The target was a thioredoxin domain-containing protein from Thermofilum, possibly a single domain of it. Its site lay along the C-terminal helix and a neighboring strand, where small and hydrophobic side chains were bordered by charged ones.

Target sequence: MRGTERLEEGLSQNGVYVYGAGRWVLSEKIPLDADGFYVVYFSNTMCGACRKFNETWFKLTKELSGATFVVVLCDWFARSCRSETAKRLFEIFDVHVSPTLVFLVRENGKITRMYKHEGTITAEGFLAVFDAFKRALGEK

Starting minibinder, 67 residues: NNEEEELKKLLRYVKVLLKVFKNDKKLRKNLKKFLKEIDKKGLSVKEKYKMVDKILENAFRKIRVIQ

Co-folded model of the target and the binder:
């Protein structure tokens, strides 16, 4: 059963959310332990640029496959965050700009590729980075 | 053919990546140099394809060494 509000409809609950089966599900723990390709969106409820970017994020993550999509939501970075899990992720990835996207690949228990994009990105830019990561993973 | 169409798509992505990397002067310089070099006469489609793969891999190289 889902214990989450939809982020597209003005969700304000700080936390970490993972996209699955058409829905965003609140995670009680850091959801980056398994090997795979992740795109992690760091957002703040008090960030106007984040509100503008949300439309692009939710549209693309519904359409794309091959990565685990994660939202990390605080009120204002780790300094003002009502979720310990989200706060920890802001600290681990040293996030001081929002929106921030982290594209990462975990292989054999380790992060082997990572791109941290600070600030907003267009749908075209997102797709270009996303496809470059997928191509590198599937290239032989 | 199909390989040429895929190459055109990848080259468009490189141009989009210039916008994505607006604050990385070194990477932007490398991408611009790449775009000039890929237009040289005598390069086969296969050679261009490998050049595109290499520049895309290099675009994320510094990220892979971040602690």
């Amino acid at each position: 059963m889902r214990g989450t509000e939809r982020l597209e409809e003005g969700l304000s609950q700080n936390g970490v959310y993972v996209y699955g089966a058409g829905r965003w599900v609140l995670s009680e723990k850091i959801p980056l332990d398994a090997d795979g390709f992740y795109v992690v969106y760091f957002s703040n409820t008090m960030c106007g640029a984040c509100r503008k970017f949300n439309e692009t994020w939710f549209k693309l993550t519904k359409e794309l496959s091959g990565a685990t999509f994660v939202v990390v939501l605080c009120d204002w970075f780790a300094r003002s965050c009502r979720s310990e899990t989200a706060k920890r992720l802001f600290e681990i990835f040293d996030v001081h700009v929002s929106p921030t996207l982290v594209f990462l690949v975990r292989e054999n228990g380790k992060i082997t590729r990572m791109y941290k994009h600070e600030g907003t990105i267009t749908a075209e830019g997102f797709l270009a980075v996303f496809d470059a990561f997928k191509r590198a993973l599937g290239e032989k | 053919n199909n390989e040429e169409e895929e190459l055109k798509k990848l080259l468009r992505y490189v141009k989009v990546l210039l916008k994505v990397f607006k604050n990385d002067k070194k990477l932007r310089k490398n991408l611009k140099k790449f775009l000039k070099e890929i237009d040289k006469k005598g390069l086969s489609v296969k050679e261009k394809y490998k050049m595109v793969d290499k520049i895309l891999e290099n675009a994320f190289r510094k990220i892979r060494v971040i602690q």

At the start, the binder's first helix presented Leu10, Tyr13, Val16, Leu17 and Val20 to the site, and its third helix presented Asp53, Glu57 and Phe60. Phe21 and Ile66 reached the target from loops. Each round made substitutions in the running best, initially this design, and was compared with it. All structures and binding effects were model predictions, and experiments might show otherwise.

## Round 1

Changing phenylalanine 21 to tyrosine and arginine 64 to lysine gave a variant that scored below the running best. Binder Phe21 had packed against target Tyr115, while loop residue Arg64 only grazed target Met114. The added hydroxyl may have been awkward to bury, but the variant could not be placed reliably and neither substitution was tested alone.

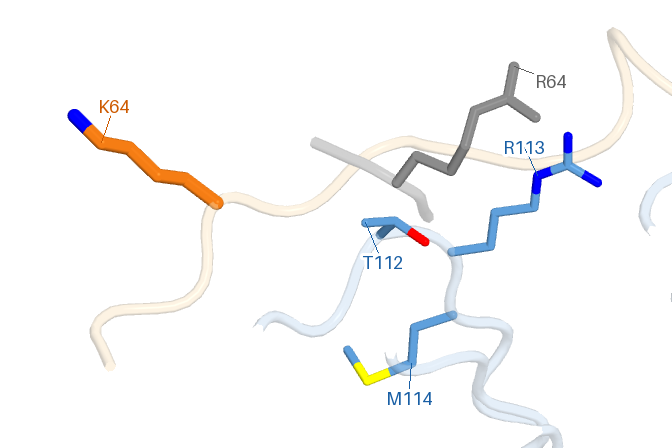
Arginine 64 to lysine, laid onto the earlier pose, with the old side chain gray, the new one orange, and target Thr112, Arg113 and Met114 blue. Here and below, any dashes link polar atoms that lie close in one sampled model; the discussion ignores those that don't recur across predictions.

## Round 2

With leucine 10 to aspartate and tyrosine 13 to phenylalanine, the modelled interaction became weaker, and the pose was uncertain. Leu10 had rested against target Arg135, and Tyr13 against target Ala128 and Asp131, with a hydrogen bond to the latter. Phenylalanine lacks the hydroxyl for that bond, and aspartate offers little nonpolar surface, so either loss could have contributed.

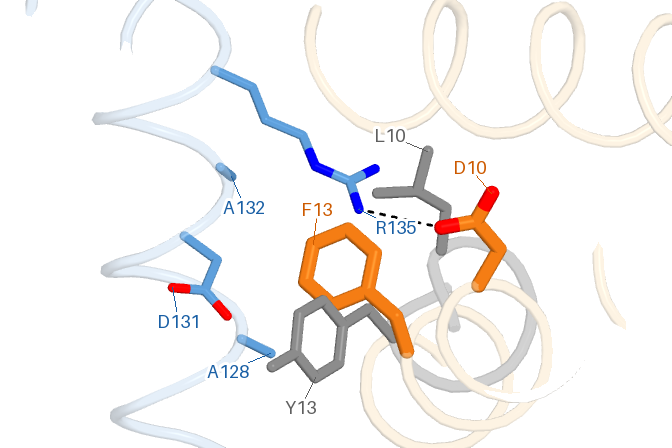
Tyrosine 13 to phenylalanine and leucine 10 to aspartate, with target Ala128, Asp131, Ala132 and Arg135.

## Round 3

Leucine 10 to glutamate with leucine 17 to methionine scored below the running best. Leu17 had covered target Ala128 and Val129, a patch that flexible methionine may fit less well. No dependable pose emerged, and an acid at position 10 again brought no evident benefit, despite the nearby positive charge of target Arg135.

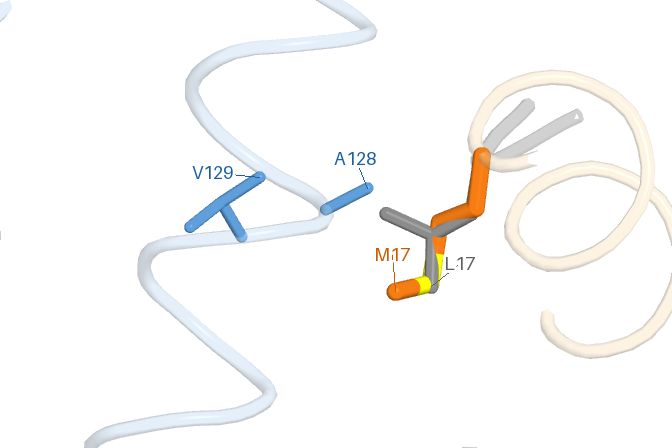
Leucine 17 to methionine, with target Ala128 and Val129.

## Round 4

Substituting tyrosine 13 to leucine and aspartate 53 to histidine weakened the modelled interaction. The pair removed the groups behind Tyr13's hydrogen bond to target Asp131 and Asp53's salt bridge to target Arg135. These polar links may have helped orient the binder, whose position was now unresolved.

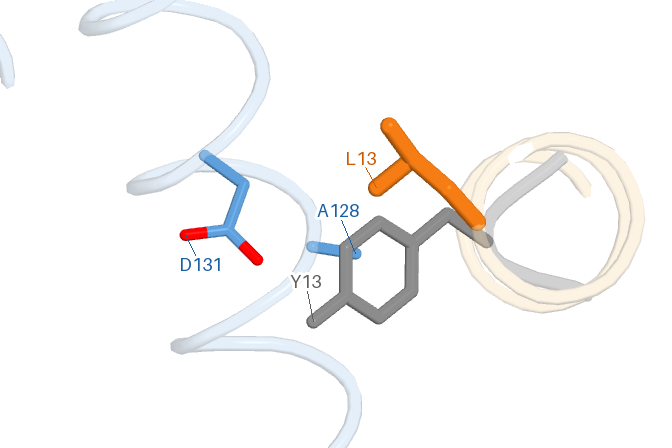
Tyrosine 13 to leucine, with target Ala128 and Asp131.

## Round 5

The variant carrying valine 20 to alanine and phenylalanine 21 to glycine scored below the running best and had no well-defined pose. Val20 had nestled among target Tyr115, Ile121 and Gly125, with Phe21 also against Tyr115. Trimming both probably removed useful hydrophobic surface, and glycine may also have loosened the loop.

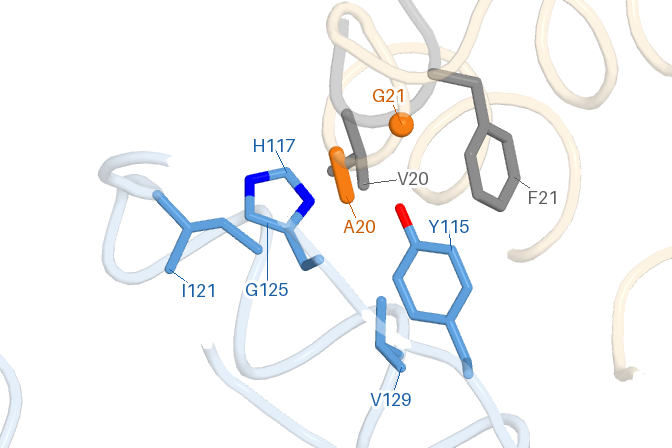
Valine 20 to alanine and phenylalanine 21 to glycine, with target Tyr115, Ile121 and Gly125.

## Round 6

Leucine 10 to methionine and valine 20 to lysine made the modelled interaction weaker. Methionine preserved nonpolar character at the position facing target Arg135, whereas lysine introduced a charge where valine had met target Tyr115 and Ile121. Burying that charge was a plausible cost, although the new contacts could not be determined.

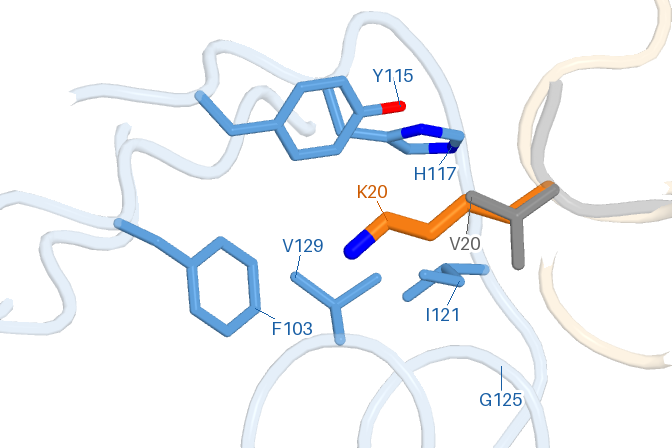
Valine 20 to lysine, laid onto the earlier pose, with target Phe103, Tyr115, His117 and Ile121.

## Round 7

Aspartate 53 to tyrosine, paired with isoleucine 63 to tryptophan, scored below the running best. Tyrosine could not reproduce Asp53's salt bridge to target Arg135, and tryptophan added bulk at a loop position that had only brushed target Met114. Either might explain why the variant found no convincing placement.

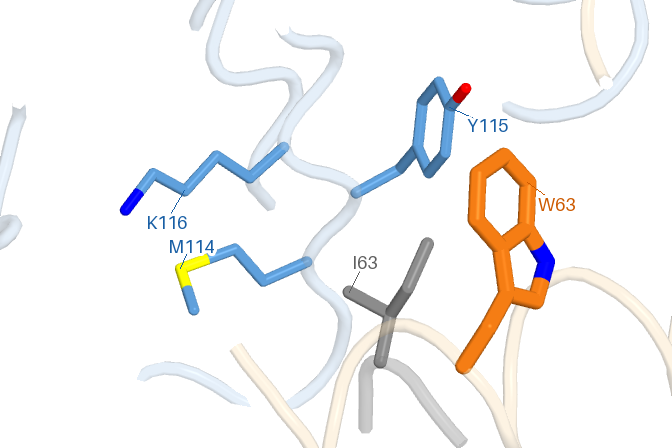
Isoleucine 63 to tryptophan, laid onto the earlier pose, with target Met114, Tyr115 and Lys116.

## Round 8

After leucine 17 to glutamate and phenylalanine 60 to tyrosine, the modelled interaction was weaker. Phe60 had occupied a hydrophobic patch formed by target Tyr115, Val129, Ala132 and Phe133, sharing Val129 with binder Leu17. Both substitutions added polarity that this surface probably accommodated poorly, though the resulting pose was too doubtful to confirm it.

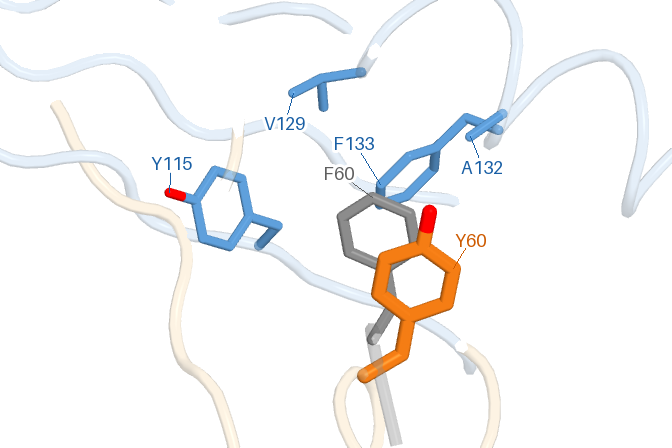
Phenylalanine 60 to tyrosine, laid onto the earlier pose, with target Tyr115, Val129, Ala132 and Phe133.

## Round 9

Leucine 17 to valine and leucine 56 to tyrosine together scored below the running best, without a trustworthy pose. Valine is shorter and less suited to helices than leucine, and may not have reached target Ala128 and Val129. Leu56, in the third helix, had made only marginal contact with target Arg135, so the effect of a ring there was unclear.

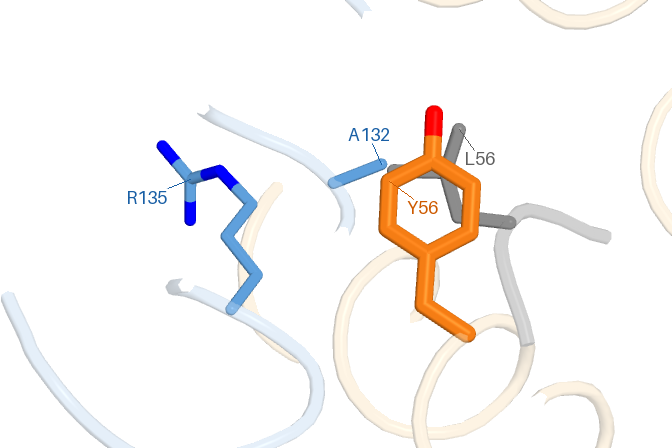
Leucine 56 to tyrosine, with target Ala132 and Arg135.

## Round 10

Tyrosine 49 to valine with isoleucine 66 to leucine scored about level with the running best and was not carried forward. Tyr49, in the third helix, had skimmed target Arg135, and Ile66 had leaned on target Met114. Neither replacement held a steady contact, and binder Glu57 lost its salt bridge to target Arg113. These interactions therefore seemed to contribute little in the starting design.

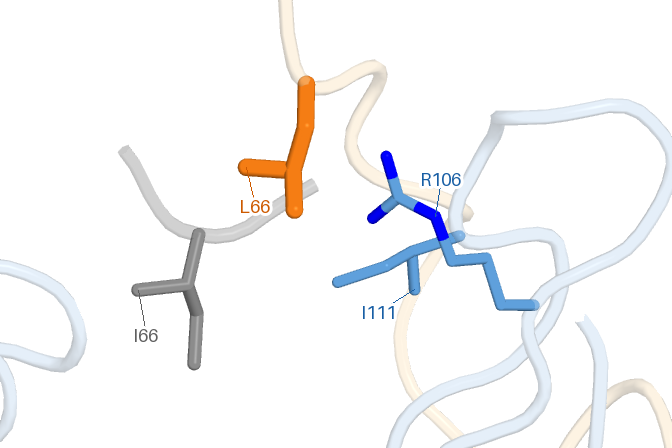
Isoleucine 66 to leucine, with the old binder laid onto the new pose beside target Arg106 and Ile111.

## Round 11

Glutamate 6 to alanine and glutamate 57 to aspartate left the modelled interaction essentially unchanged, and the running best was retained. Ala6, in the first helix, gave up only a glancing contact with target Arg135. Asp57 kept the salt bridge to target Arg113, suggesting that either acid could reach this flexible partner.

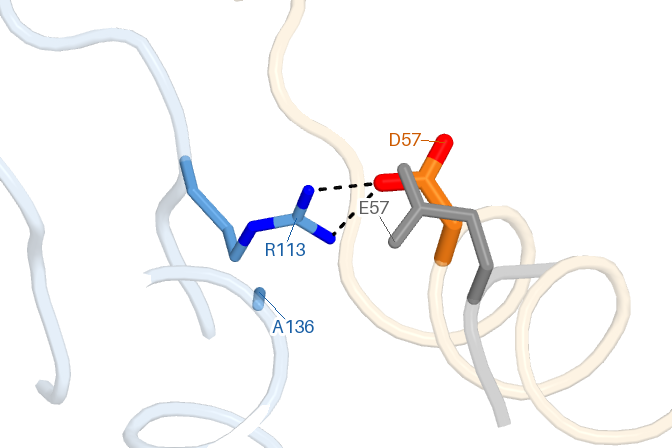
Glutamate 57 to aspartate, with target Arg113 and Ala136.

## Round 12

A variant with leucine 56 to glutamate and isoleucine 63 to serine scored below the running best and could not be positioned with confidence. The original residues had scarcely met target Arg135 and Met114, respectively, so their contacts did not explain the result. Replacing hydrophobic side chains with polar ones may have disturbed the binder's own packing.

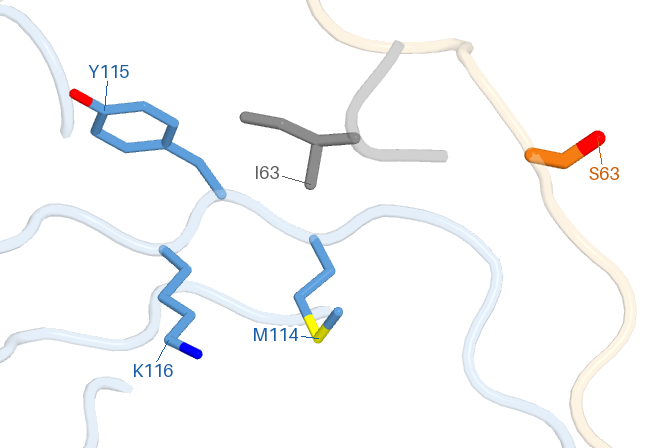
Isoleucine 63 to serine, laid onto the earlier pose, with target Met114, Tyr115 and Lys116.

## Round 13

Leucine 17 to aspartate and phenylalanine 60 to proline weakened the modelled interaction. Both original side chains had covered the nonpolar surface around target Val129. Aspartate would bring a charge to that surface, while proline lacks a backbone amide hydrogen and could distort the third helix. Either would be consistent with the absence of a settled pose.

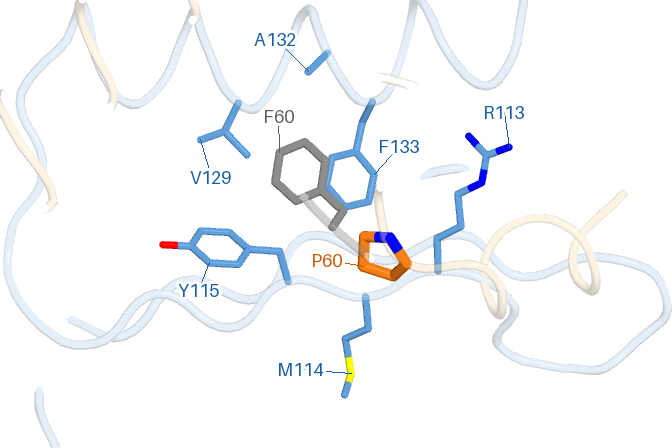
Phenylalanine 60 to proline, laid onto the earlier pose, with target Tyr115, Val129, Ala132 and Phe133.

## Round 14

The combination of leucine 17 to phenylalanine and valine 20 to tryptophan scored below the running best, which was still the starting design. Leu17 and Val20 had sat close to the target helix at Ala128 and Gly125, respectively. Large rings may have held the helices apart, but no reliable arrangement was obtained.

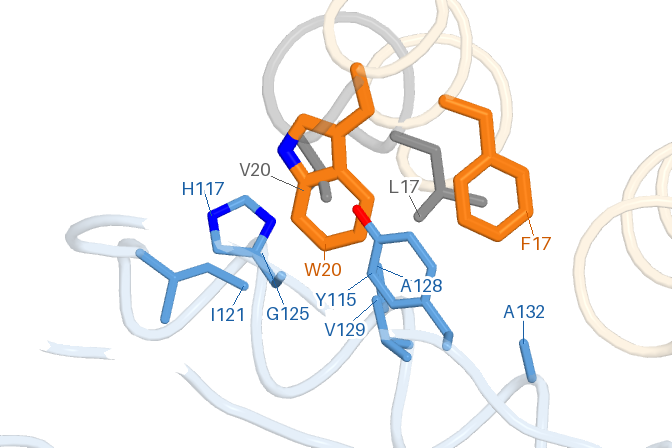
Valine 20 to tryptophan and leucine 17 to phenylalanine, with target Tyr115, Ile121, Gly125, Ala128 and Val129.

## Round 15

With phenylalanine 60 to methionine and isoleucine 66 to asparagine, the modelled interaction became far stronger, and the variant became the running best. Met60 kept contact with target Ala132 and Phe133, exchanged Tyr115 and Val129 for Arg113, and formed a backbone-to-backbone hydrogen bond with target Met114. Where Ile66 had touched Met114, Asn66 lay against target Ile92, shared a backbone hydrogen bond with it, and also bonded to the backbone of target Glu91.

Elsewhere, binder Tyr13 gained packing against target Arg135 and hydrogen bonds to it and to the Ala128 backbone. Binder Leu10 and Leu17 lost contact with target Arg135 and Val129, respectively. Flexible methionine may have let the binder approach the target strand while asparagine secured the tail, but their contributions could not be separated.

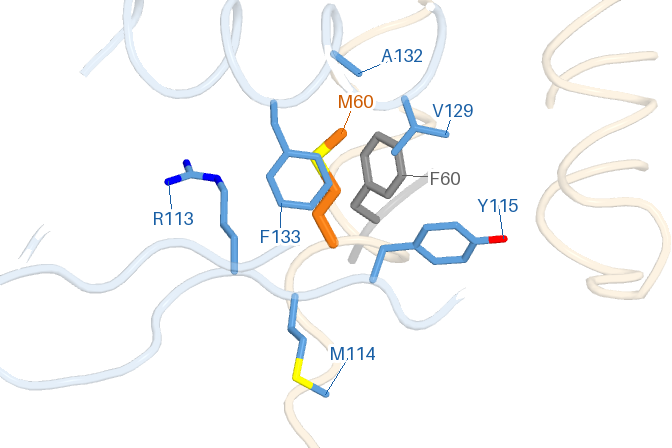
Phenylalanine 60 to methionine, with target Arg113, Met114, Tyr115, Val129, Ala132 and Phe133.

## Round 16

Arginine 12 to lysine with phenylalanine 21 to methionine scored far below the running best. Arg12, in the first helix, had formed a salt bridge with target Glu124, which lysine hardly reached despite having the same charge. Met21 still contacted target Tyr115, but without an aromatic ring. Binder Tyr13 also lost its hold on target Arg135, although binder Tyr49 gained contact there. The missing salt bridge, the missing ring or both may have caused the drop.

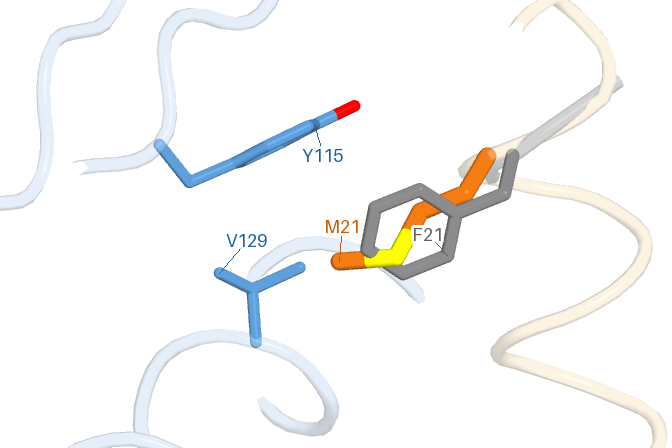
Phenylalanine 21 to methionine, with target Tyr115 and Val129.

## Round 17

Valine 16 to alanine and asparagine 30 to lysine scored above the running best, and both were carried forward. Ala16 touched target Glu124 as valine had, while position 30, in the second helix, made no lasting target contact before or after. Binder Tyr13 gained packing on target Ala132, giving up its contacts with Arg135 and its hydrogen bond to Ala128. Binder Val20 and Tyr49 reached target Val129 and Arg135, respectively. The smaller alanine may have let the first helix settle differently, and both new residues favor helices more than those they replaced, so neither could be credited alone.

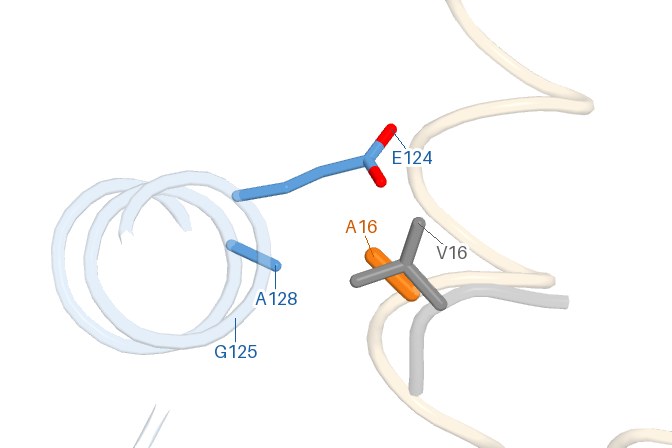
Valine 16 to alanine, with target Glu124, Gly125 and Ala128.

## Round 18

Leucine 17 to glutamine and aspartate 53 to glycine made the modelled interaction far weaker, leaving no credible pose. Leu17 had packed against target Ala128, and Asp53 had formed a salt bridge with target Arg135 despite lying near the like charge of target Glu139. The pair probably sacrificed both nonpolar packing and charge pairing, and glycine may have destabilized the third helix.

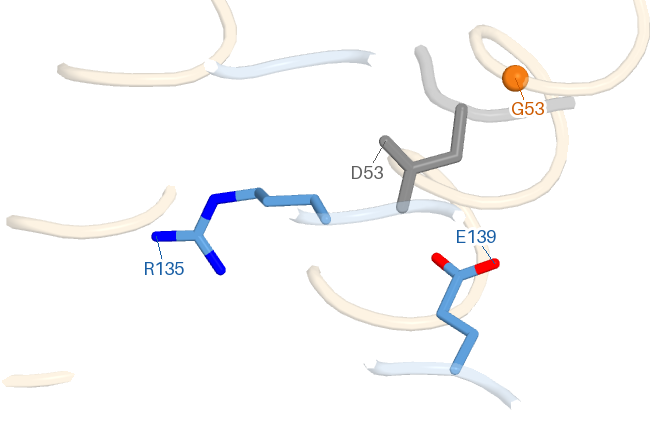
Aspartate 53 to glycine, with target Arg135 and Glu139.

## The final design and the target's preferences

The best design overall came from round 17. It combined valine 16 to alanine, asparagine 30 to lysine, phenylalanine 60 to methionine and isoleucine 66 to asparagine, and scored far above the start with a confidently predicted interface.

Final sequence: NNEEEELKKLLRYVKALLKVFKNDKKLRKKLKKFLKEIDKKGLSVKEKYKMVDKILENAMRKIRVNQ

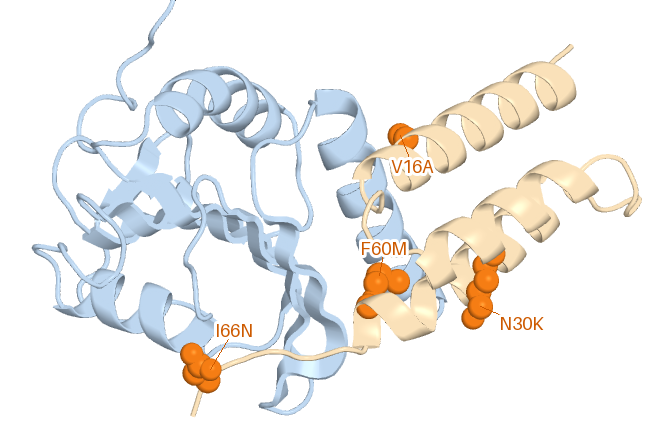
The final complex, with the target pale blue, the binder pale orange, and side chains that differ from the start as orange spheres.

Along the binder's first helix, the predictions favored nonpolar side chains of modest size: Ala16 against target Glu124, Leu17 on target Ala128, and Val20 among target Tyr115, Ile121, Gly125 and Val129. Aromatic residues flanked them, with Tyr13 over target Ala128 and Ala132, and Phe21 on target Tyr115. At the edges, the favored designs kept complementary charges, with Arg12 near target Glu124 and Asp53 paired with target Arg135.

The largest predicted gain came with Met60 and Asn66 together, accompanied by hydrogen bonds to the target backbone at Met114, Glu91 and Ile92. Between them in the final design, hydrophobic Ile63 lay along the target strand from Ile111 to Met114, and Val65 met target Phe93 and Met114.

The predictions disfavored variants with charges or large rings at binder positions 17 and 20, or without the acid at 53. Every variant that replaced Tyr13, Leu17, Val20 or Phe21 scored lower, even with conservative substitutions, although each was tested alongside a second change. Overall, the predictions favored a closely fitted nonpolar center, matching charges at its rim, and a tail hydrogen-bonded to the target backbone.